# Designing a minibinder for a bacterial helix-turn-helix domain-containing protein

Target sequence: MEIDKIIADNLKRIREQKNLSLSQLSEKTGLSKVMLSQLEKGGSNPTINNIWKIANALDISYTALLDSTGSSAAVIERAQLSPQSSEDGHYRVLCYYASSAERSFEWFQMELDANCGYISVGHRSRALEYLIVQSGVLQIETHGQRYILRSGDAISFQASEPHIYSNLGETIVLANIINYYPV

Starting binder: MSEEDEEREERGARAALELFRRHRVRPPRSSGGFLSATISGKRWRELQEAFRKHGVDMARVLAKALRLLAEE

Predicted starting complex, target first:
Amino acid sequence: MEIDKIIADNLKRIREQKNLSLSQLSEKTGLSKVMLSQLEKGGSNPTINNIWKIANALDISYTALLDSTGSSAAVIERAQLSPQSSEDGHYRVLCYYASSAERSFEWFQMELDANCGYISVGHRSRALEYLIVQSGVLQIETHGQRYILRSGDAISFQASEPHIYSNLGETIVLANIINYYPV
Amino acid sequence: MSEEDEEREERGARAALELFRRHRVRPPRSSGGFLSATISGKRWRELQEAFRKHGVDMARVLAKALRLLAEE
Repeated sequence: MEIDKIIADNLKRIREQKNLSLSQLSEKTGLSKVMLSQLEKGGSNPTINNIWKIANALDISYTALLDSTGSSAAVIERAQLSPQSSEDGHYRVLCYYASSAERSFEWFQMELDANCGYISVGHRSRALEYLIVQSGVLQIETHGQRYILRSGDAISFQASEPHIYSNLGETIVLANIINYYPV
Repeated sequence: MSEEDEEREERGARAALELFRRHRVRPPRSSGGFLSATISGKRWRELQEAFRKHGVDMARVLAKALRLLAEE
């Protein structure tokens, strides 16, 4: 998606969320109504200074106008994602949503082969992990406790602490993981 | 934690570190202090069996071993 269209969509969405007319935004930014109209149509390339003026007037971050994922419903096709793998290839993750200034969480689908363990030392940022098993049987070990999850079962725990995923079954485990990073 | 628990944990971490070295387990280098590794097959079964009878926090012990390995 082109940057002009991203800015146009974001500007229109956020202006409407804040119940501002183009005339009102023109007053708050000091930019002409014509310029703002052209920006919302996607036909112009705003300067860095103009983006800052708009972001300040809307009380949003500079990057909120550039974020291609926050303006509307968007389908993420699994087939378009590239897995990241462990060195031995037995643990794989597909990133559906990366964390960013506008998103305090990340969302992965994980795959763990049969007869494998994944060991994590934990994250220092006080991340909270929410995990739901989609298929297979997954053991999670953390804080000296073992938890066995079957398809449809979910758990939350401190991802900043050491933890182990173990595949107890004969098939690949599929699970969805949300890591939330509280401020 | 008792002194006996600490000693068991330390022995476990050194044993796990040796097993990681022998089997060439390589955590990826990362910024921000995030480390992880996978273990599979016979190596994973051996590690689980070694820890089965000892009542130690396996995640904590293996994490310690990974940190030591990453420092090499």

All structures here are computed, and every effect on binding is a model's judgement of the interface, not a measurement.

## Phe20Tyr/Arg26Tyr/Phe34Asp/Ala37Arg

How does the binder fare with these swaps, two of them in its second strand?

Prediction: The variant ranks lower than its parent, the starting design. Arg37 adds a salt bridge to target Glu87, but Asp34 gives up the phenylalanine's packing on target His123. Binder Leu35 also loses its backbone hydrogen bond to target Val121, so disturbed strand pairing may outweigh the new bridge. Both tyrosines remain marginal to the interface.

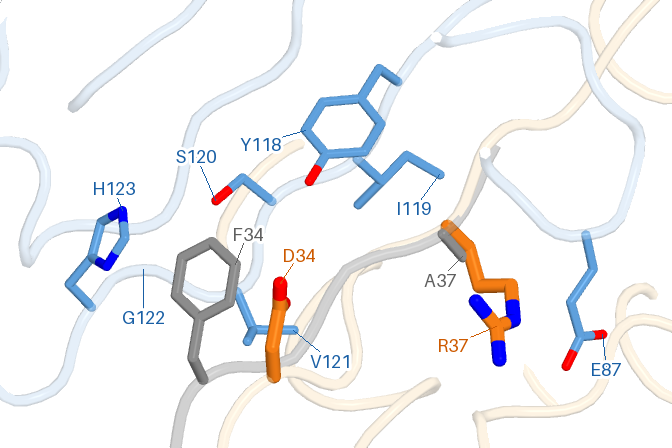
Ala37Arg and Phe34Asp near target Glu87, Val121 and His123, with old side chains gray, new ones orange and target residues blue. Only one of the repeated predictions is pictured each time, with dashes for its possible hydrogen bonds; only those that persist from model to model count as bonds in the text.

## Phe34Met/Leu35Met/Ser40Asp/Asp57Asn

What follows from three strand swaps and a neutral residue in the loop at 57?

Prediction: This combination ranks lower. Met35 preserves the contacts with target Val121, but Met34 only grazes target His123, and Asp40 loses the serine's hydrogen bond to target His90. Asn57 removes a like-charge encounter with target Glu141, yet also drops a hydrogen bond to target Gly144. The lost contacts plausibly cost more than the charge relief gains.

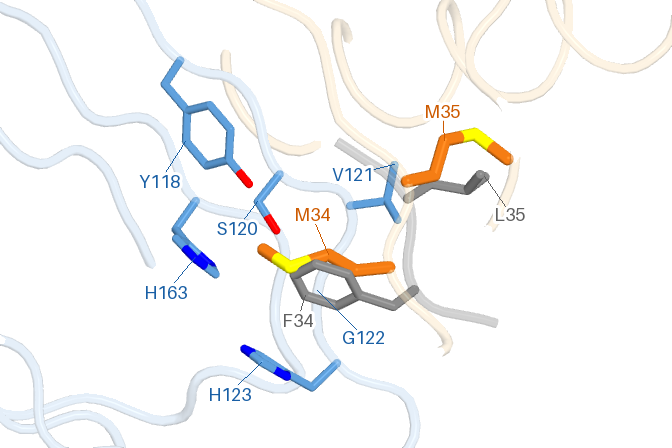
Leu35Met and Phe34Met beside target Val121 and His123.

## Phe20Tyr/Arg45Tyr/Asp57Phe

How do aromatic swaps in two helices and a loop compare?

Prediction: They rank lower than the parent. Phe57 cannot make the aspartate's hydrogen bond to the backbone of target Gly144, and hardly packs there. Tyr45 loses a faint contact with target Asn115, while Tyr20 still just brushes target Ile119. Both replacements of Asp57 have lost the same bond, hinting that it matters.

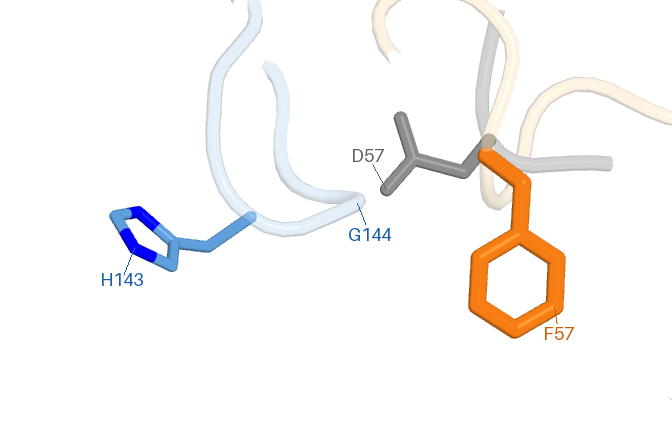
Asp57Phe next to target His143 and Gly144.

## Pro28Arg/Met58Pro

What happens when proline leaves the first strand and appears at the start of the third helix?

Prediction: The pair ranks higher and becomes the parent. Arg28 hydrogen-bonds to the backbone of target Ser85, where proline had no stable contact, and binder Trp44 gains packing on target Ile119. Pro58 surrenders a backbone hydrogen bond to target Glu141 and most packing on target Ile164. Proline often suits a helix's first turn, which might compensate, but neither swap is tested alone.

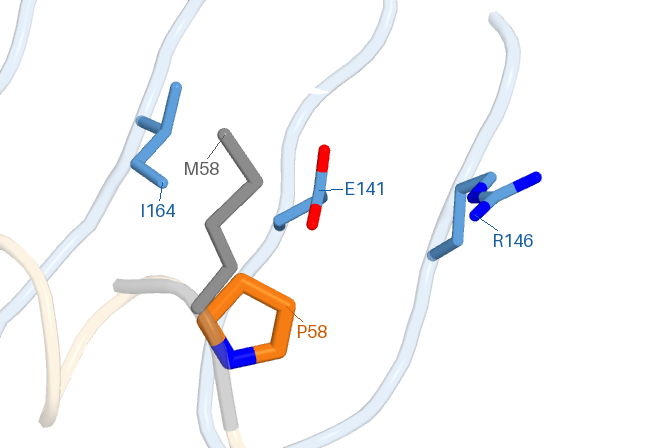
Met58Pro near target Glu141 and Ile164.

## Pro58Gly/Ala63Leu

How does the third helix respond to a glycine and a leucine?

Prediction: The variant ranks far lower, with no reliable binding pose from which to read contacts. In the parent, Ala63 sits against target Val121 and Pro162, where leucine may be too large. Glycine could also loosen the start of the helix.

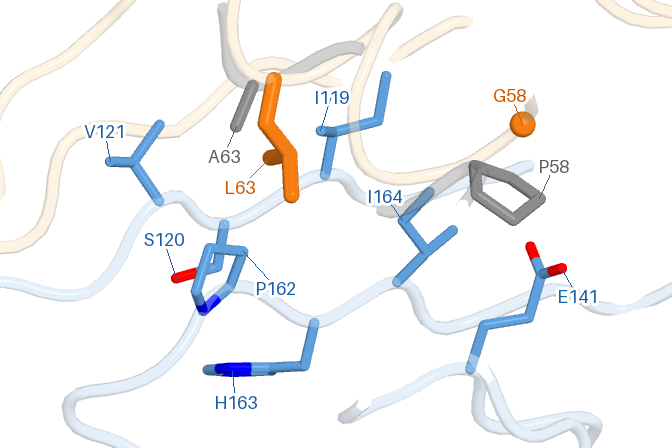
Ala63Leu and Pro58Gly facing target Val121, Glu141, Pro162 and Ile164.

## Phe20Trp/Arg26Met/Ala59Leu

What comes of two larger helix residues and an uncharged one in the loop at 26?

Prediction: The design falls far lower in rank, and the model cannot place it confidently. The parent's Ala59 nestles against target Pro162, His163 and Ile164, and its Phe20 rests on target Ile119, so enlarging either could cause crowding. Met26 also removes a positive charge beside target Glu87.

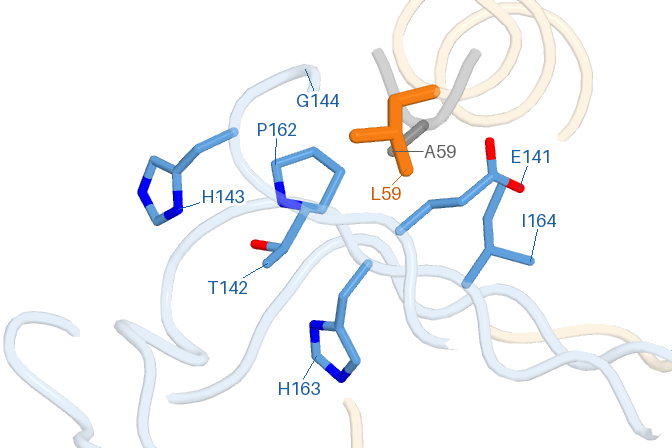
Ala59Leu beside target Pro162, His163 and Ile164.

## Phe34Met/Leu35Arg/Ala63Glu

Where does a methionine at 34, with charges at 35 and 63, leave the design?

Prediction: It ranks far lower, without a dependable docked structure. Binder Leu35 and Ala63 both cover target Val121 in the parent, and burying charges against that nonpolar side chain is probably costly. Met34 also replaces a ring that packed on target Gly122 and His123.

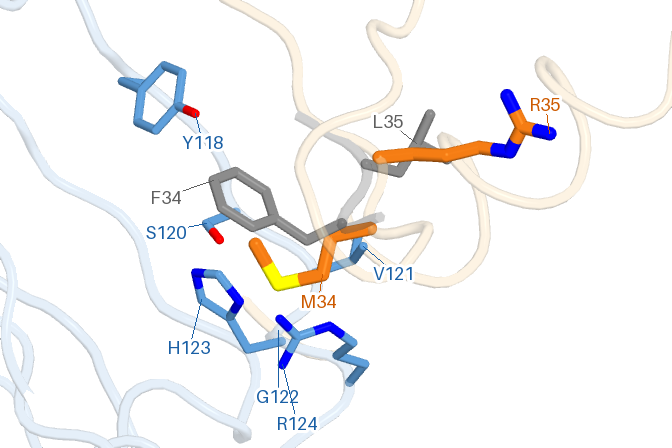
Phe34Met and Leu35Arg near target Val121, Gly122 and His123.

## Arg28Ser/Phe34Arg/Leu35Pro/Thr38Ser

What is the effect of four swaps across the binder's two strands?

Prediction: The rank is about the same, and the parent stays. Pro35, lacking a backbone NH, loses the hydrogen bond to target Val121 but still packs there. Arg34 lies along target residues 121 to 124 and bonds to the Gly122 backbone, despite the like charge of Arg124. Ser28 bonds to target Glu87's backbone instead of Ser85's. Ser38 keeps the bond to target Ser86 and adds one to Asp88, but packs less. Gains and losses appear to cancel.

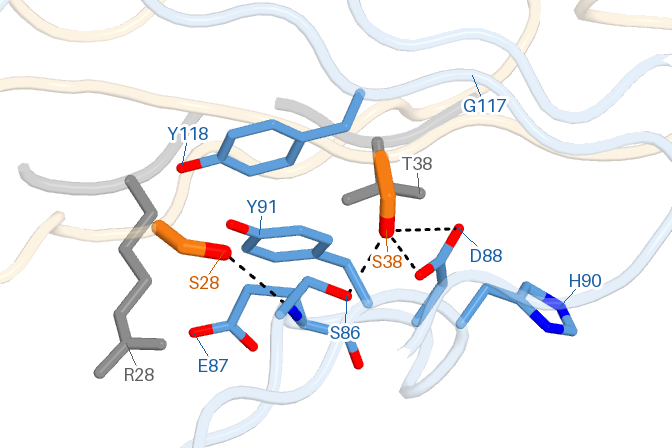
Thr38Ser and Arg28Ser near target Ser86, Glu87, Asp88 and Tyr91.

## Thr38Val/Arg60Lys/Ala63Leu

How does one strand swap combine with two in the third helix?

Prediction: The result ranks far lower, and its pose is uncertain. Valine lacks the hydroxyl with which threonine, like serine, bonds to target Ser86. Leu63 may again crowd target Val121 and Pro162, so the drop cannot be pinned on Val38. Binder Arg60 only skimmed target Pro162, making lysine a less likely cause.

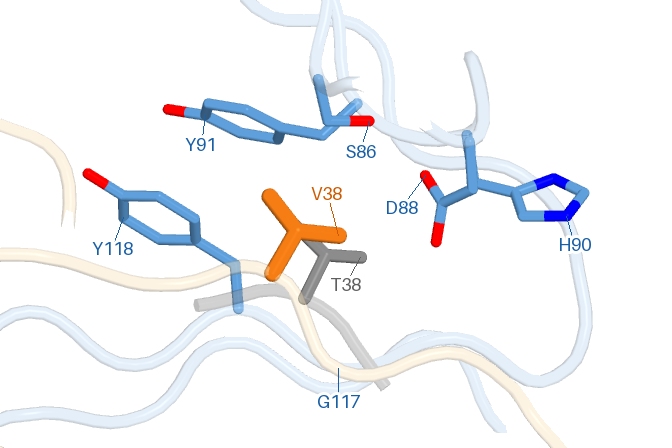
Thr38Val among target Ser86, Asp88 and Tyr91.

## Phe34Trp/Ile39Gln/Trp44Tyr/Ala63Leu

What results from changing nonpolar residues in the second strand and two helices?

Prediction: Together these rank far lower, with no trustworthy pose. The parent's Trp44 spans target Cys116, Gly117, Ile119, Ile164 and Ser166, a patch that tyrosine may cover less well. Gln39 introduces a polar group beside target Ile119, and Trp34 adds bulk near target His123. The recurring Leu63 further clouds the cause.

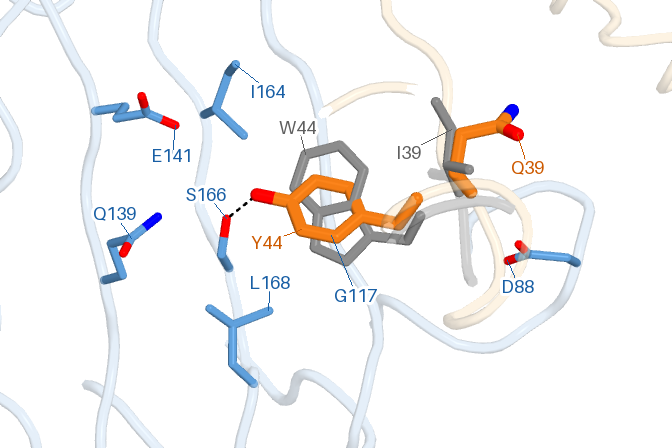
Trp44Tyr and Ile39Gln near target Gly117, Ile164 and Ser166.

## Gly32Asp/Phe34Asp/Ile39Val/Lys42Glu

How do three acidic residues and a smaller strand residue fare?

Prediction: This variant ranks higher and is the new parent. Asp32, previously a glycine without steady contacts, makes a backbone hydrogen bond to target His123. Asp34 trades aromatic packing on His123 for hydrogen bonds to target Ser120 and the Gly122 backbone. Val39 keeps its backbone pairing with target Gly117 but loses packing on Ile119, as does binder Trp44. Position 42 stays clear of the target. Asp34 made no such bonds in the first variant, so its value seems to depend on the accompanying swaps.

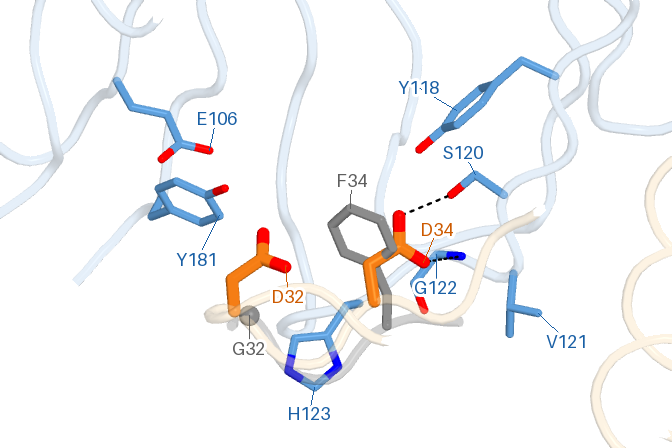
Phe34Asp and Gly32Asp near target Ser120, Gly122 and His123.

## Phe20Tyr/Ser31Pro/Leu35Val

What do a helix tyrosine, a loop proline and a strand valine do together?

Prediction: They rank higher and are carried forward. Their own contacts change little: Tyr20 rests on target Ile119, Val35 pairs and packs with target Val121, and Pro31 has no stable contact. Elsewhere, binder Arg26 and Asp34 gain salt bridges to target Glu87 and Arg126 respectively, while binder Arg67 loses packing on Val121. A stiffer loop and a strand-favoring valine may help align those charges. Tyr20 also appeared in two lower-ranked variants and cannot take the credit alone.

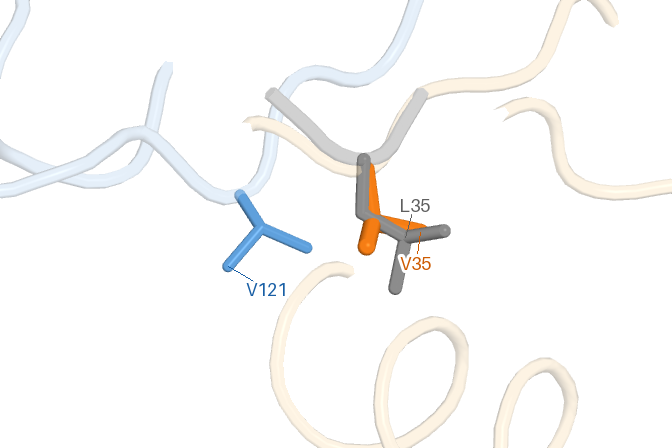
Leu35Val against target Val121.

## Leu19Met/Arg26Lys

Do two conservative swaps, in the first helix and the following loop, matter?

Prediction: The ranking is essentially unchanged, so the parent is kept. Lys26 still packs on target Glu87 but loses the salt bridge, suggesting that this bridge is dispensable. Position 19 remains off the interface. Binder Val39 gains some packing as Trp44 and Ser40 lose some.

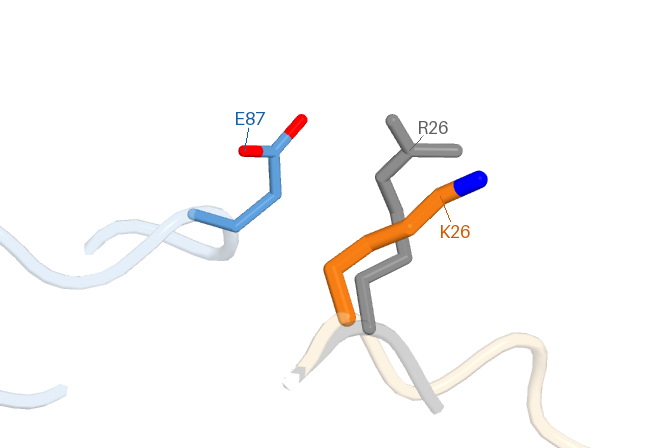
Arg26Lys beside target Glu87.

## Arg26Tyr/Ser40Gly/Arg45Met/Leu66Tyr

What happens with these swaps scattered along the binder?

Prediction: The variant ranks far lower, and no convincing complex emerges. Tyr66 may be too bulky where leucine fitted against target Ile119 and Val121. Gly40 removes a side chain that rested on target His90 and could loosen the strand. The arginines' positive charges are also lost, near target Glu87 and Asn115.

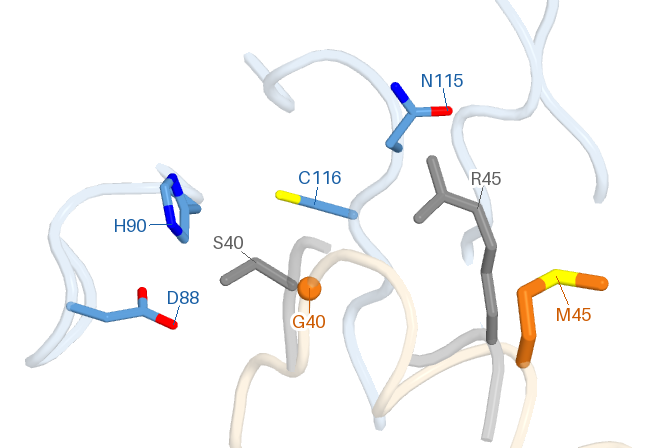
Ser40Gly and Arg45Met near target His90 and Asn115.

## Ser30Lys/Asp34Leu/Leu66Ala/Arg67Tyr

How do two strand swaps and two late in the third helix compare with the parent?

Prediction: They rank far lower, leaving the binder's placement unresolved. Leu34 cannot reproduce the aspartate's side-chain hydrogen bonds or its salt bridge to target Arg126, which Lys30 might repel. Ala66 probably leaves a gap over target Ile119 and Val121. Binder Arg67 had only a slight contact with Val121 to lose.

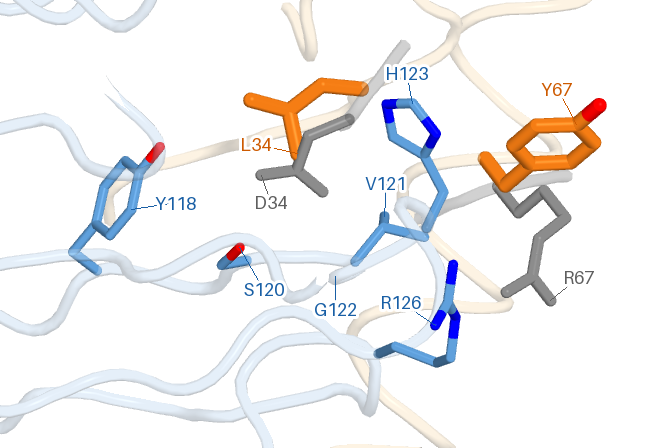
Asp34Leu and Arg67Tyr near target Ser120, Val121 and Arg126.

## The final design and what the target asks for

The best design combines Pro28Arg/Met58Pro, Gly32Asp/Phe34Asp/Ile39Val/Lys42Glu and Phe20Tyr/Ser31Pro/Leu35Val. It ranks far higher than the start, with a confidently predicted interface.

Final binder: MSEEDEEREERGARAALELYRRHRVRPRRSPDGDVSATVSGERWRELQEAFRKHGVDPARVLAKALRLLAEE

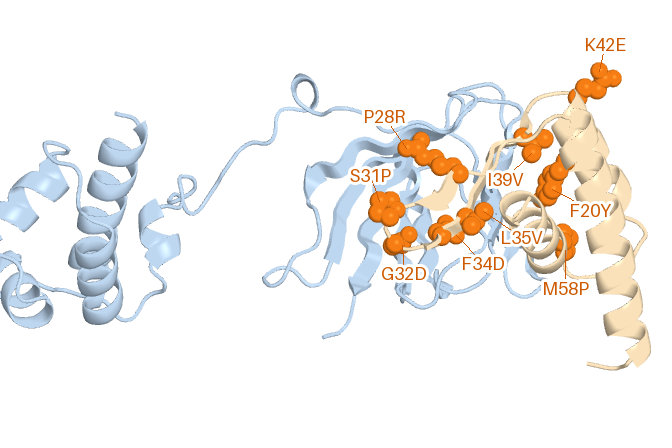
The whole final complex, with the target pale blue, the binder pale orange and side chains that differ from the start as orange spheres.

The predictions favor a binder strand whose backbone at 35, 37, 39 and 41 pairs with target Val121, Ile119, Gly117 and Asn115. Along it, they favor nonpolar Val35 and small hydroxyl residues at 36 and 38, facing target Tyr118 and Ser86. Aspartates at 32 and 34 suit target Arg126, while binder Arg28 and Asp57 reach the target backbone at Ser85 and Gly144.

The nonpolar target patch of Ile119, Val121, Pro162 and Ile164 appears to want a close fit: aromatics at binder 20 and 44, leucines at 62 and 66, and alanines at 59 and 63. The predictions argue against enlarging those alanines, resizing Leu66 or burying charge against target Val121. Because swaps always come in groups, each of these preferences is an inference.